Side-chain replacements in a nanobody against thioredoxin

This site on thioredoxin asks a binder to cover nonpolar side chains on helices and strands while also satisfying the charged groups and exposed backbone among them. Burying the greasy parts is generally favorable, but a polar group that loses its water needs a new partner.

Thioredoxin sequence: MATIDVTEDTFEETVTGEGITLVDAWADWCGPCKRFAPVFEKASEEHTDATFAKLDTEANQGLAAALEIQSIPTLMVFRDGILVFREAGALPPAALEDLIKQVKDLDMDEVRRQVDEQNAQG

Starting nanobody: EVQLVESGGGLVKPGGSLRLSCAASGFAVWAFPMAWFRQAPGKEREFVSKIEINGSTDYADSVKGRFTISRDNAKNSLYLQMNSLRAEDTAVYYCARVELHIGTVKYIWGQGTLVTVSS

Computed backbone of the complex, before any changes:
């Protein structure tokens, strides 16, 4: 129901499970992060079938570097262990709701095939 | 800055083996889906293999049982072990970082390494 914290030690297990996991990468000094936090928290209370995780980038600088996080907030969404959305910037509540709906509606067999069947576009 | 640098290509006889390497910088290889693609002269670049964040792997039908993708987190590198090589495996092999977005796939590419399988 509520958000959880992720760290370098718990990130992989948190994002690679079945279902939907959202990760909000944030820091205390980040004004837009503070404005997004209640939006993310509210969504966590409404979507109890998904995991909402908070990544404190100041406390987890190695993980932030490993993930190539260069601006915050950054929102990442995983479904069934597959990263399906990543963007920097805070989302308004309606956009976050639309995103969660789109992720729930994904055809994961098609998502997996996108890489396997796609000719590369440079 | 993000970079992928492939190495290990070369000339090899049919039936031989080769191991390709892809050194990554600017991110950790375990933190993103990673893939190998290849492009033969006059053909489109085609999928060879991928490894997901959770470690699961997949292969194009034409290479199943002969090629193995792996990664080494300490060396921040992706590998492709190629066994039982055939002439049709001749191509430039590319390492890729994969980013799925709803409805699209984005790639970051290495420069490629040439594999020639010839008598």
């Amino acid at each position: 129901m509520a958000t959880i914290d992720v760290t370098e030690d718990t990130f992989e297990e948190t994002v690679t499970g079945e279902g939907i996991t959202l990760v909000d990468a944030w820091a205390d000094w980040c004004g837009p992060c503070k404005r997004f936090a209640p939006v993310f928290e509210k969504a966590s209370e409404e979507h109890t079938d998904a995991t909402f995780a908070k990544l404190d980038t100041e406390a987890n600088q190695g993980l932030a570097a490993a993930l190539e996080i260069q601006s915050i907030p950054t929102l990442m969404v995983f479904r069934d262990g597959i990263l399906v959305f990543r963007e920097a910037g805070a989302l308004p509540p309606a956009a976050l709701e639309d995103l969660i709906k789109q992720v729930k509606d994904l055809d994961m067999d098609e998502v997996r095939r996108q890489v396997d069947e796609q000719n590369a576009q440079g | 800055e993000v970079q992928l640098v492939e190495s290990g290509g070369g000339l090899v006889k049919p039936g031989g083996s080769l191991r390709l390497s892809c050194a990554a910088s600017g991110f950790a290889v375990w933190a993103f889906p990673m893939a190998w693609f290849r492009q033969a002269p006059g053909k489109e670049r085609e999928f060879v293999s991928k490894i997901e964040i959770n470690g699961s792997t997949d292969y194009a039908d034409s290479v199943k049982g002969r090629f193995t993708i792996s990664r080494d987190n300490a060396k921040n590198s992706l590998y492709l072990q190629m066994n039982s090589l055939r002439a049709e495996d001749t191509a430039v092999y590319y390492c890729a970082r994969v980013e799925l977005h709803i409805g699209t796939v984005k790639y970051i590419w290495g420069q490629g390494t040439l594999v020639t399988v010839s008598s």

All structures and outcomes here are computed, not measured, with each predicted complex judged at its interface. Numbering is sequential along each chain and follows no antibody scheme.

At the start, the nanobody's CDR1 loop lies against target Leu63, Ala66 and Leu67, CDR2 reaches target Thr16 and Asp116, and CDR3 pairs with the backbone of target Val84. Each mutant is made from, and compared with, the best design so far, called the incumbent.

In the computational screen, L100F/I102L is predicted to strengthen binding. In CDR3, Leu100 only grazes the target, whereas Phe100 settles against target Ile82, Val111 and Val115, a nonpolar patch that the larger ring probably fills better. Leu102 keeps the backbone hydrogen bond to target Val84, but its side chain trades target Gln102 and Leu106 for Phe85 and Leu99. Between them, binder His101 shifts from target Arg86 to Phe85 and Glu87. Neither replacement can be credited alone, and both are carried forward.

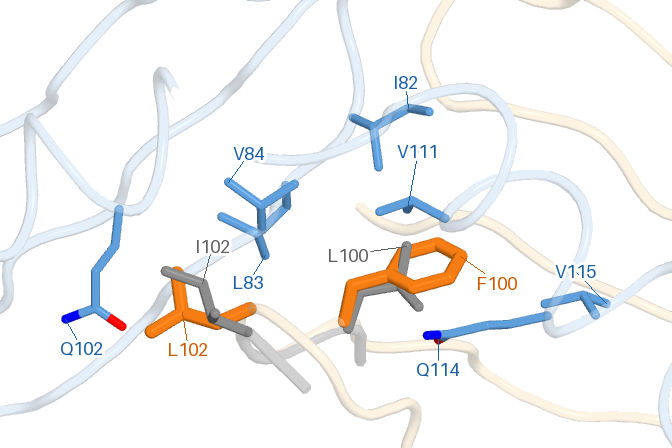
L100F/I102L near target Ile82, Val84, Val111 and Val115, with old side chains in gray, new ones in orange and target residues in blue. Here and below, any dashes link polar atoms that lie close in one sampled model; the description keeps to bonds found in a majority of the models.

The A28Y/T104S mutant shows greatly reduced predicted binding. In CDR1, Tyr28 keeps alanine's backbone hydrogen bond and packing with target Ala66 and adds contact with target Leu63. CDR3 position 104 only brushes target Gln114 with either residue, and framework Glu44 loses contact with target Asn119. These small changes do not explain so large a loss.

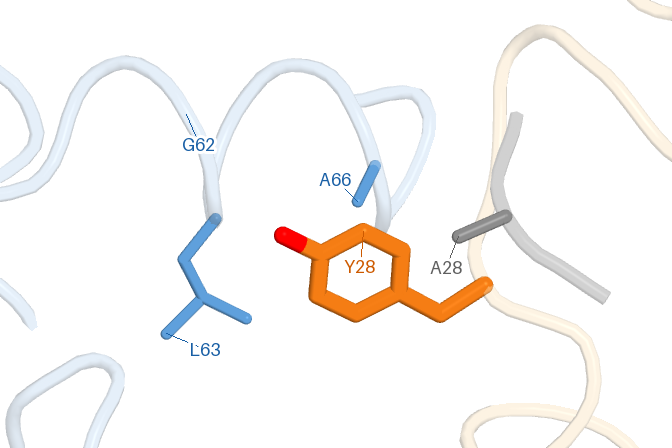
A28Y beside target Gly62, Leu63 and Ala66.

Once E99D/H101L is made, the modelled interaction is severely undermined, and the nanobody has no reliable placement. In the incumbent's CDR3, Glu99 forms a salt bridge with target Arg86, while His101 rests on target Phe85 and hydrogen-bonds to Glu87. Aspartate has a shorter reach and leucine's side chain cannot hydrogen-bond, so two polar links may be lost together.

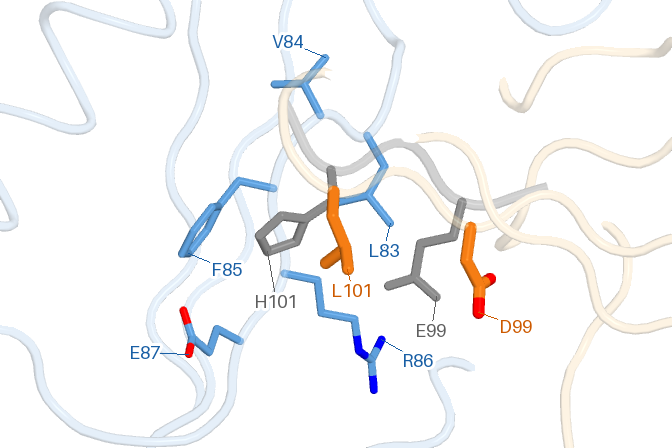
E99D/H101L along the target strand from Leu83 to Glu87.

The computed interface of N54Q/E99D is likely worse than the incumbent's. In CDR2, Asn54 lies against target Thr16, but Gln54 only skims that residue and target Glu12. Binder Asp99 loses the salt bridge to target Arg86 and finds no lasting substitute. This suggests that the acid's length matters, although the CDR2 replacement may share the blame.

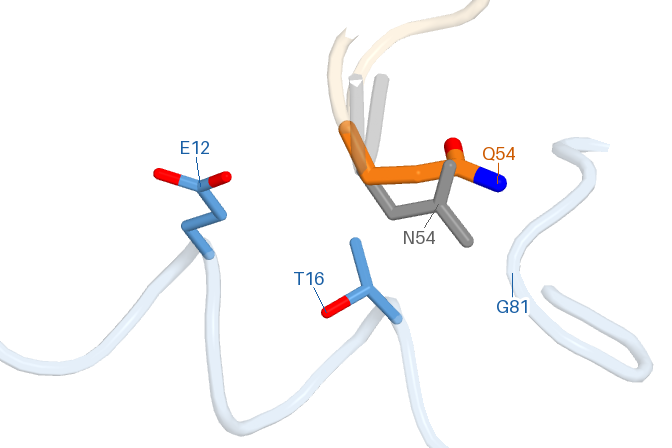
N54Q with target Glu12, Thr16 and Gly81.

For the A31I/I53W mutant, predicted affinity declines sharply. In the incumbent, CDR1 Ala31 sits at the edge of target Ala66 and Leu67, and CDR2 Ile53 rests on target Thr16. Both replacements add bulk where room may be limited, but the resulting complex is too uncertain to show whether either one crowds the target.

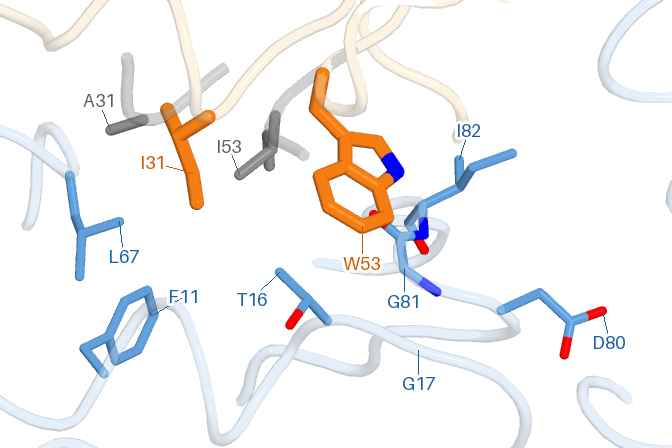
A31I/I53W with target Phe11, Thr16, Leu67 and Ile82.

The screen predicts that A28E/E99S weakens binding greatly, leaving no dependable bound arrangement. Serine at binder position 99 cannot form the salt bridge to target Arg86. Glutamate at position 28 brings a charge to where the binder's alanine lay against nonpolar target Ala66. Either could be costly.

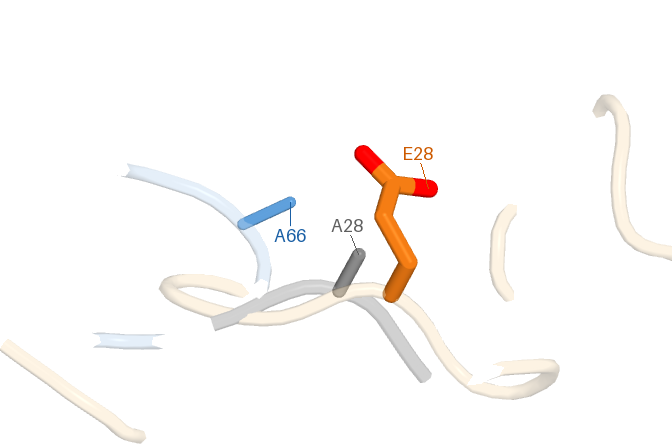
A28E next to target Ala66.

The K50Y/D58Y mutant shows essentially unchanged predicted binding, and the incumbent stays. CDR2 gives up Lys50's salt bridge to target Asp116 and its hydrogen bond to the backbone of target Arg112, but also sheds Asp58, whose negative charge sat close to that same target aspartate. The tyrosines make only glancing contacts, while binder Glu52 gains a salt bridge to target Arg112 and packing against Ile82. Gains and losses plausibly cancel.

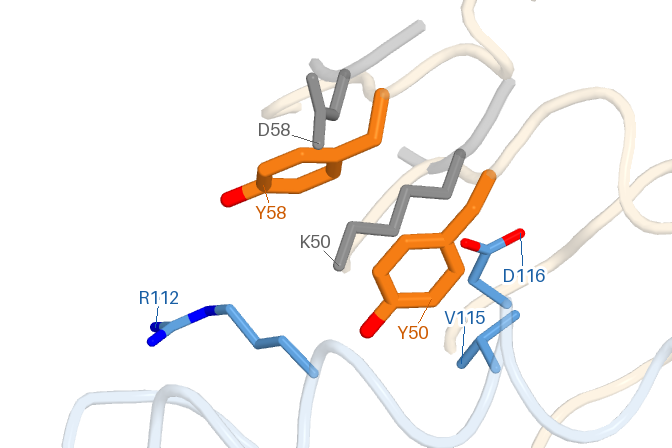
K50Y/D58Y facing target Arg112, Val115 and Asp116.

With A28E/H101L in place, the predicted interaction is badly undermined, and no trustworthy complex emerges. Binder Glu99 is retained this time, so keeping it is not enough. The likely liabilities are the new charge beside target Ala66 and the removal of the ring that hydrogen-bonds to target Glu87, though their shares are unknown.

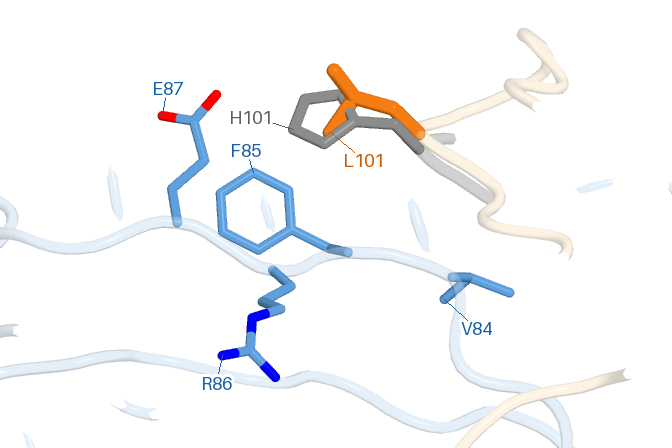
H101L with target Val84, Phe85, Arg86 and Glu87.

The modelled interface of R97H/L102H is likely far worse than the incumbent's, and its geometry is unresolved. CDR3 Arg97 forms a salt bridge with target Glu68, which a shorter, mostly neutral histidine would struggle to keep. Binder His102 would put a polar ring where leucine meets nonpolar target Phe85 and Leu99.

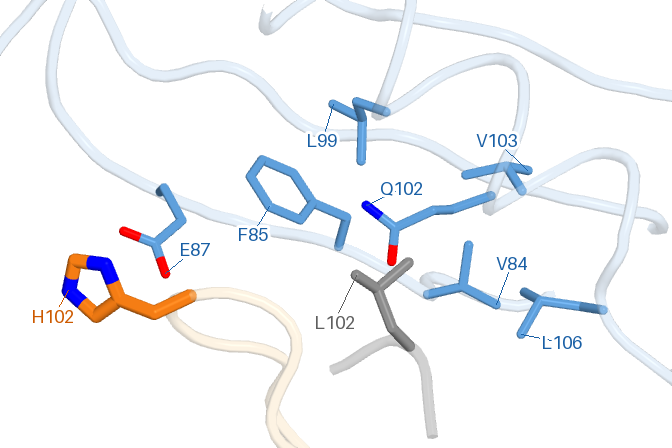
L102H laid onto the earlier design's pose, among target Val84, Phe85, Leu99 and Gln102.

For G26H/F100W, computed affinity falls steeply. CDR1 position 26 stays marginal to target Ala65 and Glu68. Binder Trp100 keeps contact with target Val111, but exchanges Ile82 and Val115 for Val84 and Leu106 and hydrogen-bonds to Gln114. Next door, binder His101 loses its packing on target Phe85 and its hydrogen bond to Glu87. The larger indole may win its new contacts by displacing the loop.

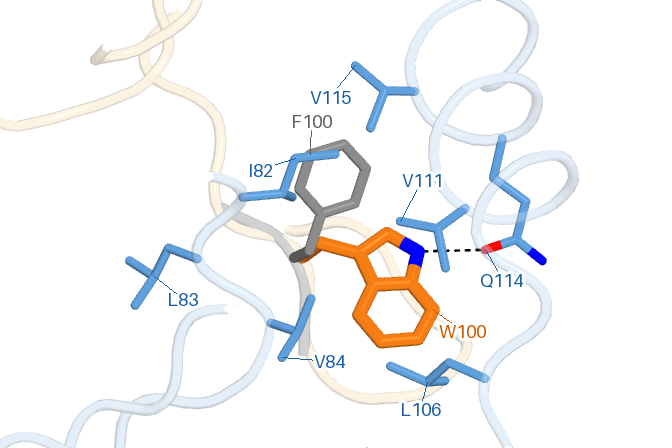
F100W among target Ile82, Val84, Leu106, Val111 and Gln114.

In the screen, A28F/E99D is predicted to weaken binding greatly, with no settled position for the nanobody. Aspartate at binder position 99 has already failed to hold target Arg86. Phenylalanine, like the earlier tyrosine, may be too large for a residue whose backbone bonds to target Ala66, although no clash is established.

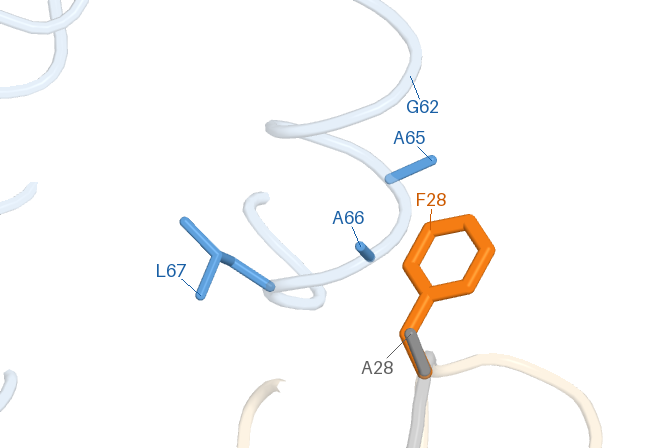
A28F laid onto the earlier design's pose, beside target Gly62, Ala65, Ala66 and Leu67.

The F32Y/L102V mutant shows much poorer predicted binding and cannot be placed with confidence. CDR1 Phe32 lies on target Leu67, where an added hydroxyl might be buried without a partner. Valine at binder position 102 is shorter than leucine and branches nearer the backbone, so it may fall short of target Phe85.

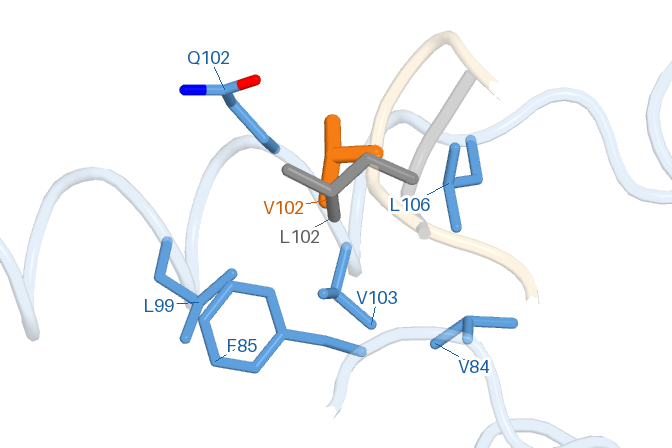
L102V with target Val84, Phe85, Leu99 and Leu106.

Once H101F/G103L is made, the computed interaction is strongly undermined despite added packing. Binder Phe101 still lies against target Phe85 and Glu87 but offers the acid no hydrogen bond. In CDR3, Leu103 keeps glycine's backbone hydrogen bond to target Gln114 and adds contacts with target Leu106, Glu110 and Val111. An unsatisfied carboxylate, or strain from replacing a flexible glycine, could outweigh those gains.

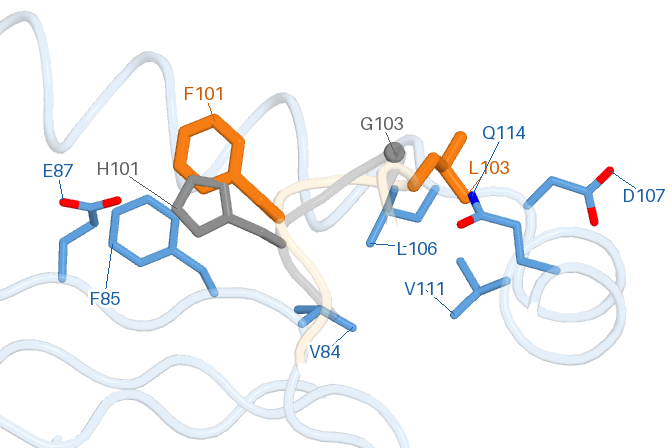
H101F/G103L with target Phe85, Glu87, Leu106, Val111 and Gln114.

The predicted interface of F27S/F32T is likely much worse than the incumbent's, with no clear binding mode. In CDR1, Phe27 hardly meets the target, while Phe32 covers target Leu67. Small polar side chains would give up that cover, and losing the ring at position 27 may also deprive the loop of internal support.

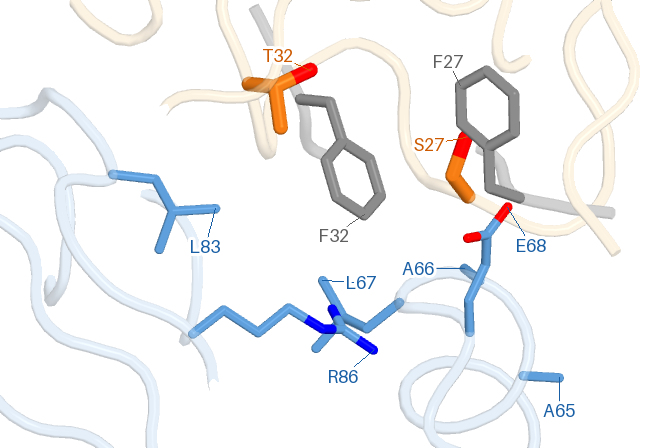
F27S/F32T near target Ala66, Leu67, Glu68 and Leu83.

For F27E/N54G, expected affinity drops a long way, and the model gives no reliable complex. Binder Glu27 would replace an aromatic ring with an acid near target Glu68, and Gly54 removes the side chain that meets target Thr16. Charge repulsion or looser loops are possible causes, since the modest original contacts explain little.

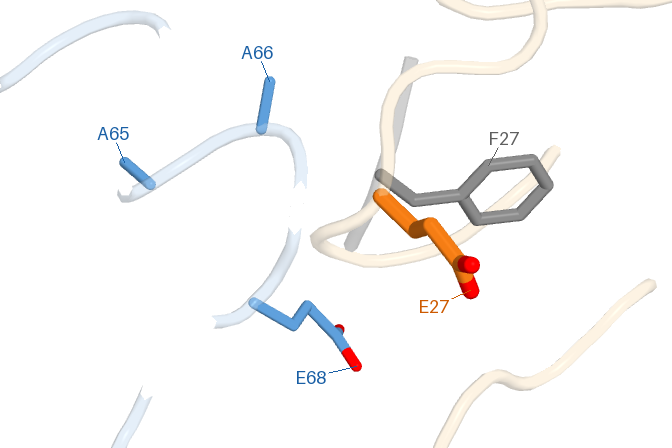
F27E beside target Ala65, Ala66 and Glu68.

The screen predicts that A28G/H101Y strengthens binding. Binder Tyr101 keeps histidine's packing on target Phe85 and Glu87 and its hydrogen bond to the latter. Taken with the leucine and phenylalanine mutants, this suggests a preference for a ring bearing a hydrogen-bond donor. Binder Gly28 gives up packing on target Ala66 but keeps the backbone bond, and binder Ala31 now lies against target Ala66 and Leu67, perhaps because CDR1 can sit closer. Binder Asn54 gains contact with target Glu12, while binder Leu102 loses target Leu99. The two replacements share the credit and pass into the new incumbent.

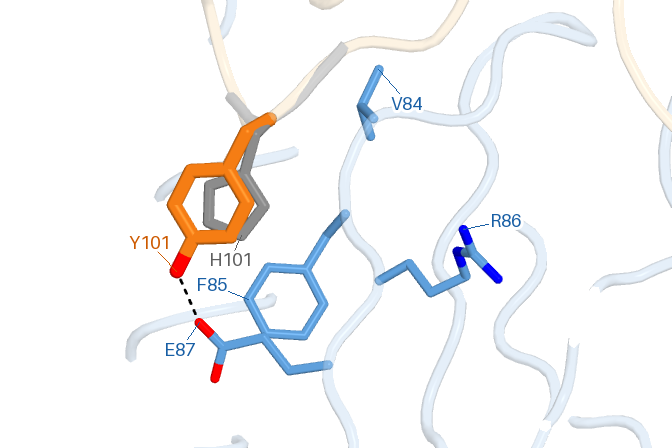
H101Y against target Val84, Phe85, Arg86 and Glu87.

The G26K/W30I mutant shows a large loss of predicted binding, and its placement is uncertain. CDR1 Trp30 spans target Glu8, Leu63 and Ala66, a surface that isoleucine is probably too small to cover. Binder Gly26 makes little contact, but replacing it may restrict the shape of the loop.

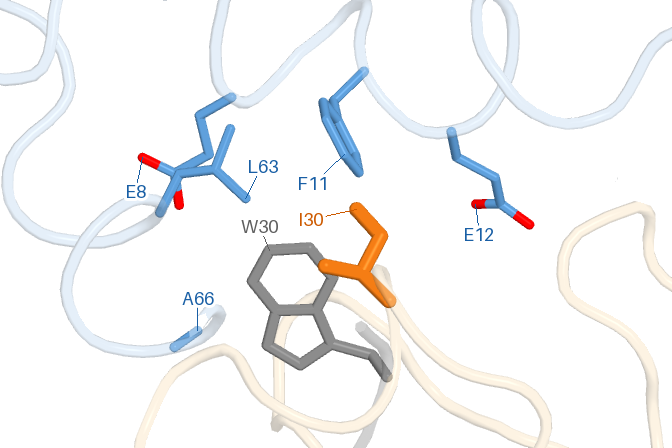
W30I with target Glu8, Phe11, Leu63 and Ala66.

Once I53R/V105P is made, the modelled interaction is strengthened. In CDR2, Ile53 lies against target Glu12 and Thr16, whereas Arg53 forms a salt bridge with that glutamate, plausibly a better match for an acidic surface. In CDR3, Pro105 keeps valine's packing on target Gln114 but loses the backbone hydrogen bond, and may compensate by stiffening the loop. Binder Asn54 loses its packing on target Glu12 and Thr16, as does binder Glu99 on target Leu83. Both replacements are kept, their separate effects unknown.

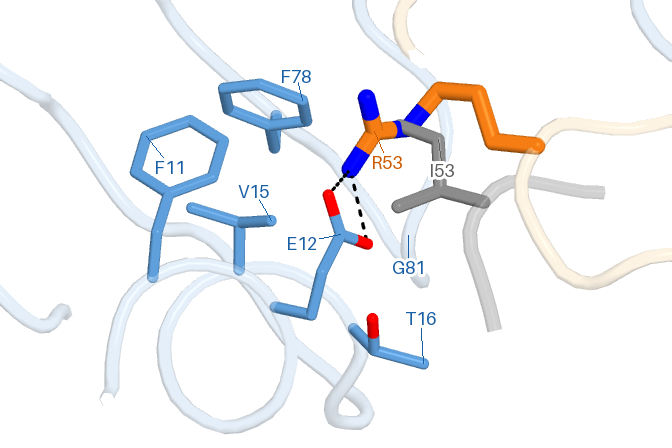
I53R near target Phe11, Glu12, Thr16 and Phe78.

The best design overall carries A28G/I53R/L100F/H101Y/I102L/V105P and is predicted to bind far better than the starting nanobody.

Final sequence: EVQLVESGGGLVKPGGSLRLSCAASGFGVWAFPMAWFRQAPGKEREFVSKIERNGSTDYADSVKGRFTISRDNAKNSLYLQMNSLRAEDTAVYYCARVEFYLGTPKYIWGQGTLVTVSS

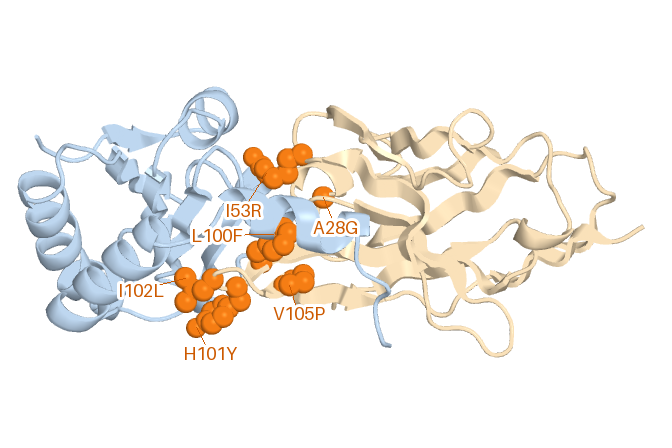
The whole final complex, with thioredoxin in pale blue, the nanobody in pale orange and the side chains that differ from the start as orange spheres.

The predictions favor a binder whose CDR3 follows the target strand from Ile82 to Glu87, although every replacement comes paired with another, so preferences at single positions are inferences. The favored loop has Phe100 on target Ile82, Val111 and Val115, a hydrogen-bonding ring such as Tyr101 over target Phe85 and Glu87, and Leu102 against target Phe85 with its backbone bonded to Val84. Long charged side chains surround this core, with binder Arg97, Glu99 and Arg53 paired to target Glu68, Arg86 and Glu12 respectively. In CDR1, the predictions favor small residues at positions 28 and 31 and aromatic ones at 27, 30 and 32, facing the target helix around Ala66. Binder Pro105 is accommodated beside target Gln114, and framework Phe37 and Phe47 cover target Val115, while binder positions 50 and 58 tolerate a joint change to tyrosine.

The changes to avoid in the binder, on these predictions, are bulk or charge at 28, removal of the CDR1 rings, a shorter side chain at 99, tryptophan at 100, a side chain without a donor at 101, and a smaller or polar one at 102. Gly26 and Gly103 are also safer left alone, and extra packing is not favored where the hydrogen bond to target Glu87 is lost along with it.